# Varying a minibinder against shikimate kinase

Shikimate kinase is a bacterial enzyme in the pathway that makes aromatic amino acids. The site studied here spans neighbouring helices, a strand and nearby loops, with hydrophobic side chains lying among charged ones.

Target sequence: MSDNSMKDIKTTEVNEQNNNTGDNKKRKNIILIGMPGSGKSTLGVVLAKKLGYSFIDSDIVIQDTYGKTLEELIDEHGDAGFIKIENDVNCGISPEHTIIATGGSAVYGEGAMEHFKEIGTVIYLKVSEKELESRLGSLKERGVVSNGKTTIEEIFEDRKRLYEKYADIIITQEGMDIRTIVEDMYSRIKFMS

Starting minibinder, 63 residues: MLTKEEVYELIKNGEFTKEEYKNIEDPENQEDTLREVVKALFHDPSITEEEFDKVEDNIYEIR

Modelled complex:
Amino acid sequence: MSDNSMKDIKTTEVNEQNNNTGDNKKRKNIILIGMPGSGKSTLGVVLAKKLGYSFIDSDIVIQDTYGKTLEELIDEHGDAGFIKIENDVNCGISPEHTIIATGGSAVYGEGAMEHFKEIGTVIYLKVSEKELESRLGSLKERGVVSNGKTTIEEIFEDRKRLYEKYADIIITQEGMDIRTIVEDMYSRIKFMS
Amino acid sequence: MLTKEEVYELIKNGEFTKEEYKNIEDPENQEDTLREVVKALFHDPSITEEEFDKVEDNIYEIR
Repeated sequence: MSDNSMKDIKTTEVNEQNNNTGDNKKRKNIILIGMPGSGKSTLGVVLAKKLGYSFIDSDIVIQDTYGKTLEELIDEHGDAGFIKIENDVNCGISPEHTIIATGGSAVYGEGAMEHFKEIGTVIYLKVSEKELESRLGSLKERGVVSNGKTTIEEIFEDRKRLYEKYADIIITQEGMDIRTIVEDMYSRIKFMS
Repeated sequence: MLTKEEVYELIKNGEFTKEEYKNIEDPENQEDTLREVVKALFHDPSITEEEFDKVEDNIYEIR
């Protein structure tokens, strides 16, 4: 079976069928990953509107599932326990044609990240280290999952590797205005489809 | 101080500013309030395309 990436229905040679099952549903969703403050929810909503997609905030799905805030879950279960909870909930999120905004620690969940790559395209909204330091301030004061790290710089470097590992697309925001970032994301998504 | 409902109306009309962000009721949850309002506007079936263009421009100004 030949694989002609980027073909649309009109060029199906119309064949398909791509794998022995003929079932190729990857890229139906867009999963946004990135540090807190990278714009996953606000830019994600704008992008969803432009694409005609639905929007899900995975943090809300976690809170709805447990009837508790993220802070309460972290206090009750610790960082490692929260990462497991987040992973398990995220593995159950499986919509179609949906922008899924994820929490900043979602990338610590290997199972969830592999699931997201199966159901859609993972986009990393990358912000420079200096800009993150300006936006985030002290992580101690924010109650963020730190996974044993003590500085924003250490947490960023650890998460950066994971964001880059799982991303199908990286959108570098440095030096760009917000409208240009959204237009770049939209263009890249339309190119894939 | 701005309630979530007042933030909703300001963003809907394209009138929300970075200065007004500081005035959101419950200062420990200002970012959450903004995210909830933006998501609510996205899901509101009564919002016209023209109204959402104002929302979009407003988001660009405050982000």

The binder faced this site with its third and fourth helices. All structures and binding effects described here are computed predictions, and nothing was measured.

## Step 1: R35T

R35T, in helix 3, left the modelled interaction about the same. The arginine had rested against target S41, whereas threonine only grazed S41 and T42. Binder D32 gained a salt bridge to target R142 and binder K39 reached S41, perhaps compensating. The starting design was retained.

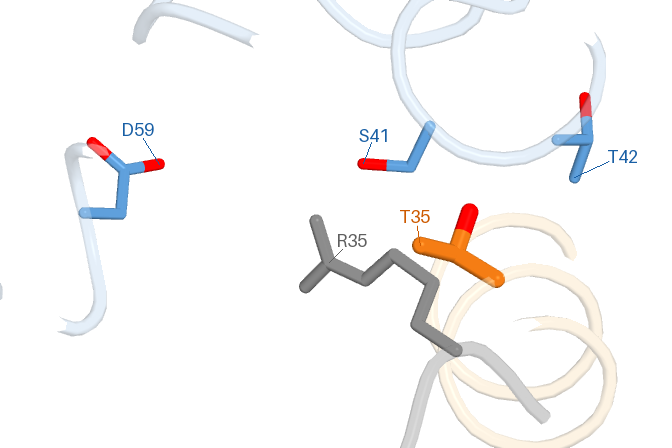
R35T is shown with the old side chain in gray, the new one in orange and target S41, T42 and D59 in blue. Here and below, any dashes link polar atoms that lie close in one sampled model; the text counts only contacts that most of the models share.

## Step 2: I62V+R63F

With I62V+R63F, the modelled interaction got weaker. Binder I62 had no steady target contact, but the terminal R63 had hydrogen-bonded to target T42 and the backbone of G37. Phenylalanine cannot make those bonds, though the variant could not be placed reliably and neither substitution was tested alone.

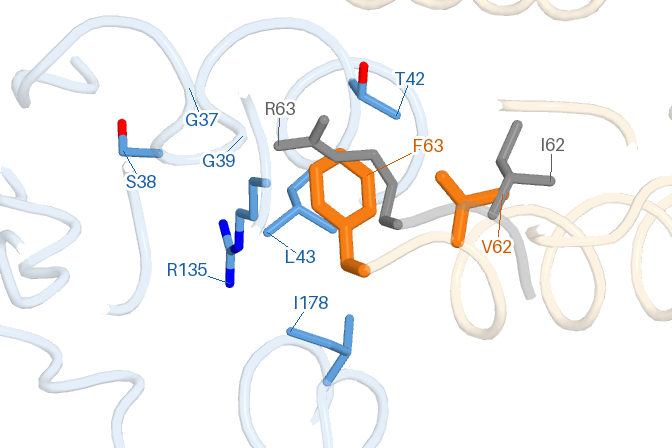
I62V+R63F is shown with target residues including G37, T42 and R135.

## Step 3: Y60F

Y60F made the modelled interaction much weaker. From helix 4, the tyrosine had nestled against target V46, I178, R179 and V182. Phenylalanine lacks only the hydroxyl, suggesting that this group matters, but the contacts revealed no hydrogen bond for it, and the variant's placement was uncertain.

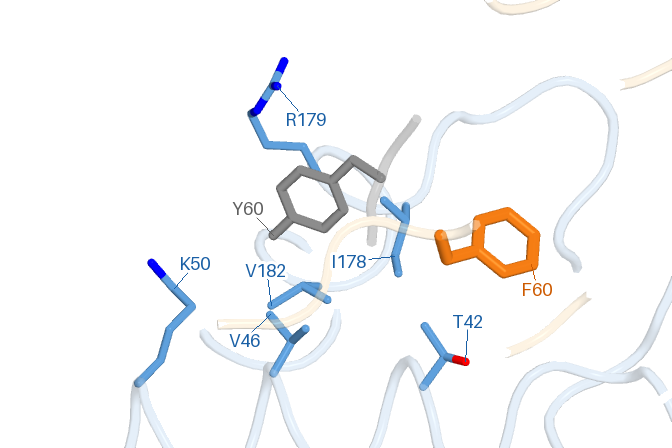
Y60F appears with target V46, I178, R179 and V182.

## Step 4: V38A+F42S

The modelled interaction weakened sharply with V38A+F42S. In helix 3, V38 had touched target V45, while F42 covered target V45, A48, K49, S54 and F55. No dependable binding geometry emerged. Shrinking both side chains probably removed too much hydrophobic surface, though their shares cannot be separated.

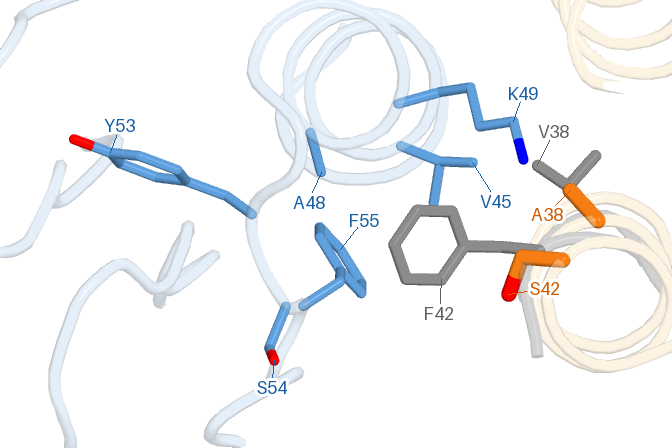
V38A+F42S is laid onto the earlier design's pose beside target V45, A48, K49 and F55.

## Step 5: K39V

K39V made the modelled interaction much stronger. This helix 3 lysine had lain against target F55 and formed a salt bridge with target D57. Valine gave up the bridge, kept F55 and added target I60. Binder H43 also gained a hydrogen bond to the F55 backbone, while binder R63 lost its bond to target T42.

A compact nonpolar side chain may suit these hydrophobic neighbours better and help the helix settle against the strand. This variant became the best design so far.

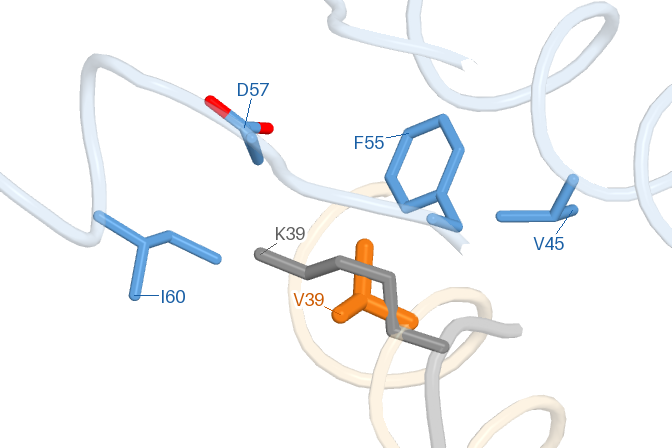
K39V is shown beside target V45, F55, D57 and I60.

## Step 6: R35S+F42P

Adding R35S+F42P produced a much weaker modelled interaction. In the best design so far, R35 touched target S41 and formed salt bridges with target D57 and D59, which serine cannot do. Proline removes the ring that lay between target V45 and F55 and may also distort helix 3. Either could matter, but the variant had no trustworthy placement to inspect.

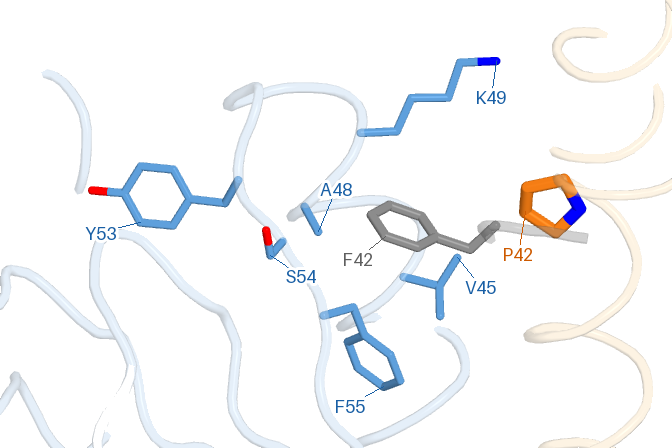
F42P is shown with target V45, A48, K49 and F55.

## Step 7: E31Q+Y60I

E31Q+Y60I greatly weakened the modelled interaction. Position 31, in helix 3, only brushed the target before and after. At binder position 60, isoleucine kept target I178 and R179 but lost V182. The missing ring is a plausible cause, although the pair does not isolate it.

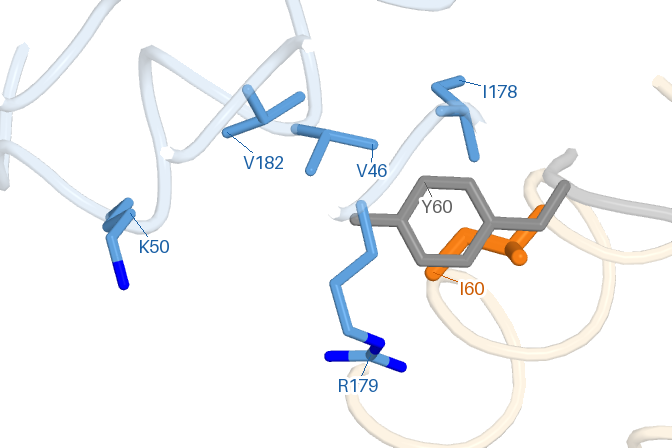
Y60I appears alongside target I178, R179 and V182.

## Step 8: N13K

The modelled interaction was essentially unchanged by N13K. Neither side chain at this helix 1 position made lasting contact with the target, which probably explains why the added charge mattered little. The substitution was not kept.

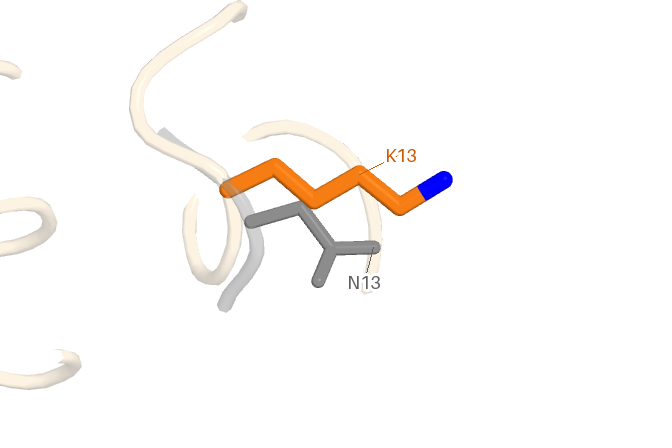
N13K is shown with no target residue close enough to draw.

## Step 9: I59S

After I59S, the modelled interaction was far weaker. The helix 4 isoleucine had pressed against target T42 and V46, which serine scarcely reached. A small polar side chain seems unable to cover the nonpolar surface they present.

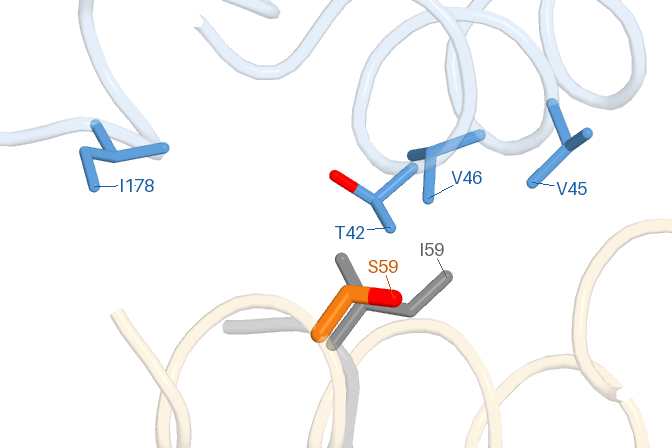
I59S is drawn with target T42, V45, V46 and I178.

## Step 10: F42V+R63K

F42V+R63K left the modelled interaction much weaker. Valine is hydrophobic but probably too short to span the target patch that binder F42 covered. Lysine keeps the charge of binder R63, yet might not reproduce its hydrogen bond to target Q173 or its contacts with target L43 and I178. Without a reliable bound structure, both explanations remain tentative.

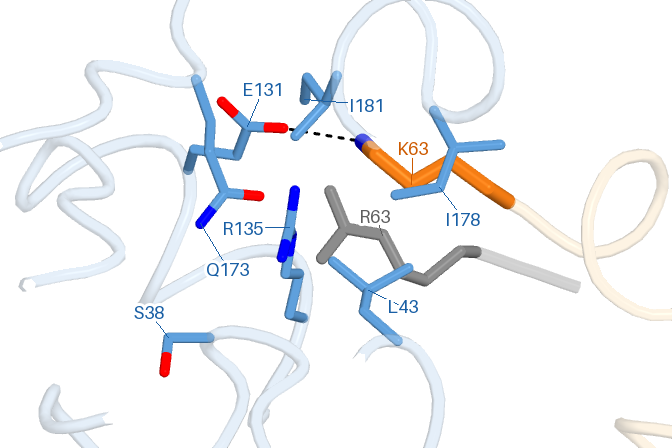
R63K is shown near target L43, R135, Q173 and I178.

## Step 11: F42W

With F42W, the modelled interaction became much weaker. Tryptophan touched the same target residues as phenylalanine, and binder E31 gained contact with target L136, but binder H43 lost its hydrogen bond to the target F55 backbone. The bulkier ring may have nudged helix 3 away from the strand, which would mean that fit matters here as well as aromatic character.

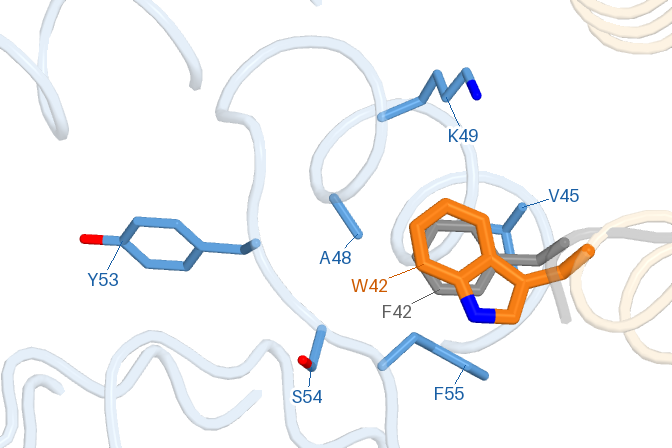
F42W appears with target V45, A48, K49, S54 and F55.

## Step 12: F52W+R63F

The modelled interaction held roughly steady with F52W+R63F. In helix 4, W52 met target V45 and K49, as phenylalanine had. Binder F63 lay against target T42 and I178, giving up the bond to Q173 but removing a positive charge near target R135.

Elsewhere, binder R35, V39 and Y60 lost contacts with target D59, I60 and V182, respectively. Gains and losses may have cancelled, and the pair was not carried forward.

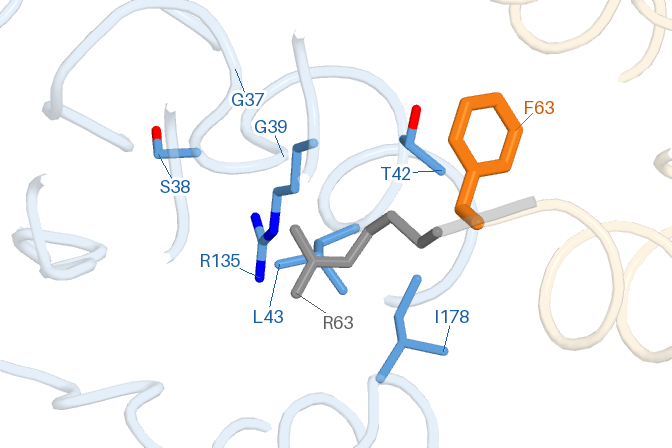
R63F is drawn beside target T42, L43, R135 and I178.

## Step 13: Y60G

Y60G weakened the modelled interaction by a wide margin. Tyrosine had covered target I178, R179 and V182, while glycine, with no side chain, merely skimmed I178. New contacts from binder E28 to target E141 and binder I59 to target I178 apparently could not replace the ring.

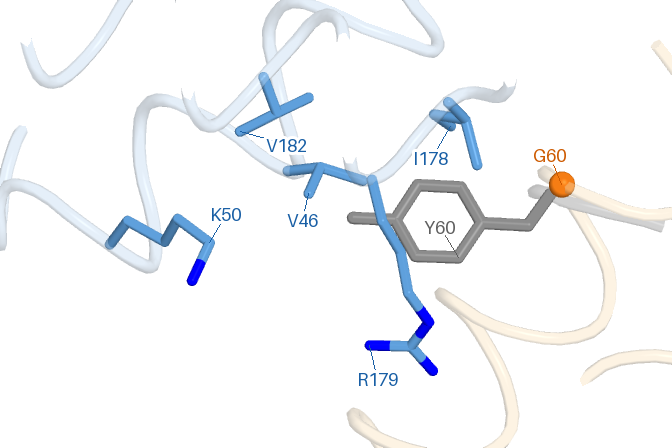
Y60G is shown with target V46, I178, R179 and V182.

## Step 14: L34Y+F52W

The modelled interaction got stronger with L34Y+F52W. Both positions kept their partners: target T42 for Y34 in helix 3, and target V45 and K49 for W52. Binder R35 lost its salt bridge to target D59, and binder V38 and V39 eased away from target V45 and I60, respectively.

The larger side chains may cover their partners more fully, but the contacts do not explain the gain, and neither substitution can be credited alone. Both joined K39V in the best design so far.

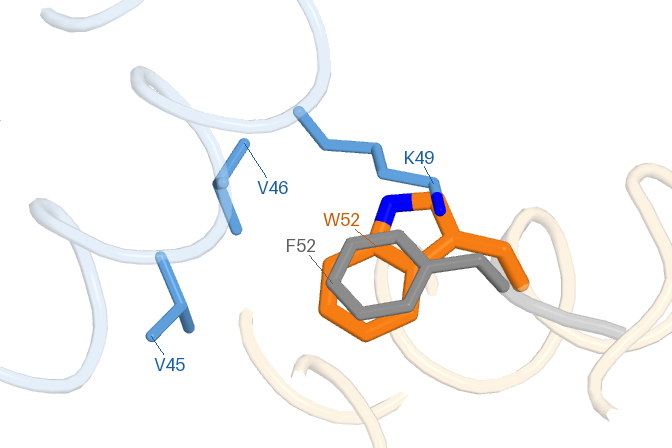
F52W appears next to target V45, V46 and K49.

## Step 15: V38Q+R63E

V38Q+R63E gave a weaker modelled interaction. Binder V38 had only grazed the target, and glutamine added a hydrogen bond to target T42. Glutamate at binder position 63 kept target I178 but lost contacts with L43 and R135, along with hydrogen bonds to Q173 and the S38 backbone.

Binder H43 gained contact with target F55, while binder Y34 and I59 lost target T42 and V46, respectively. Together, the losses seem to have outweighed any relief of repulsion near target R135.

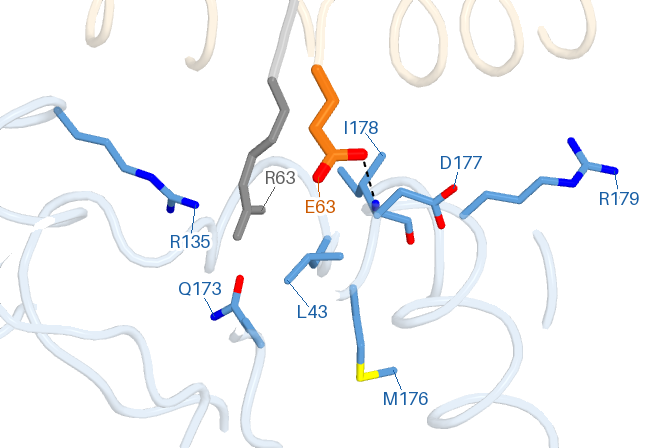
R63E is shown with target L43, R135, Q173 and I178.

## Step 16: Y34F+V38I

Y34F+V38I made the modelled interaction far weaker. Binder F34 still touched target T42, and I38 made firmer contact with target V45, so the contacts leave the drop unexplained. The missing hydroxyl or crowding by isoleucine could be responsible.

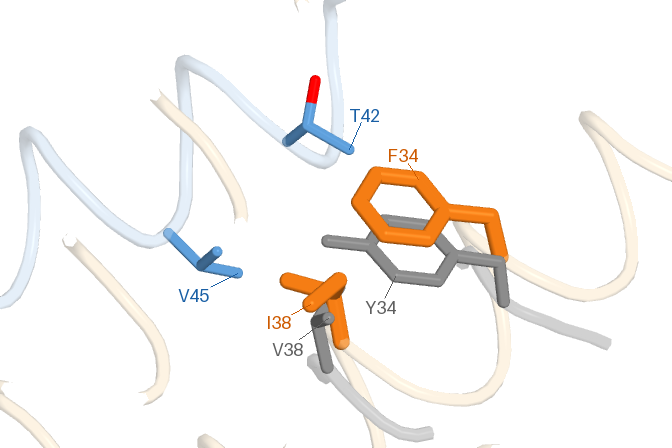
Y34F+V38I is drawn with target T42 and V45.

## The final design: L34Y+K39V+F52W

The best design overall came from step 14, with a modelled interaction much stronger than the starting design's and a confidently predicted interface.

Final sequence: MLTKEEVYELIKNGEFTKEEYKNIEDPENQEDTYREVVVALFHDPSITEEEWDKVEDNIYEIR

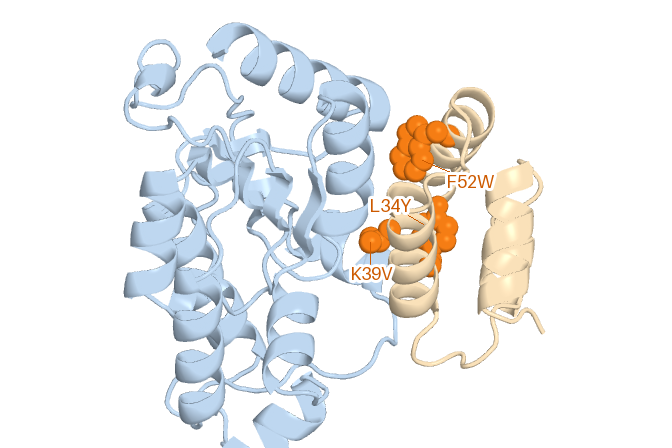
The whole final complex shows the target in pale blue and the binder in pale orange, with the L34Y+K39V+F52W side chains as orange spheres.

## What this target wants from a binder

The predictions favor a closely fitted, largely hydrophobic face built on binder positions 39, 42, 59 and 60. They prefer compact valine at 39 beside target F55, phenylalanine at 42 between the target's helix and strand, isoleucine at 59 over target T42 and V46, and tyrosine at 60 against target I178, R179 and V182. Binder Y34 and W52 were favored as a pair.

Around that face, binder R35, E56 and D57 formed predicted salt bridges with target D57, K50 and R179, respectively, although the two binder acids were never varied. Binder positions 35 and 63 looked more tolerant, since each was replaced in a variant that fared about the same.

The predictions argue against enlarging binder F42 to tryptophan, making I59 small and polar, or trimming Y60, even by its hydroxyl. Shrinking F42, replacing V38 and removing the Y34 hydroxyl also look risky, though that evidence comes only from paired substitutions.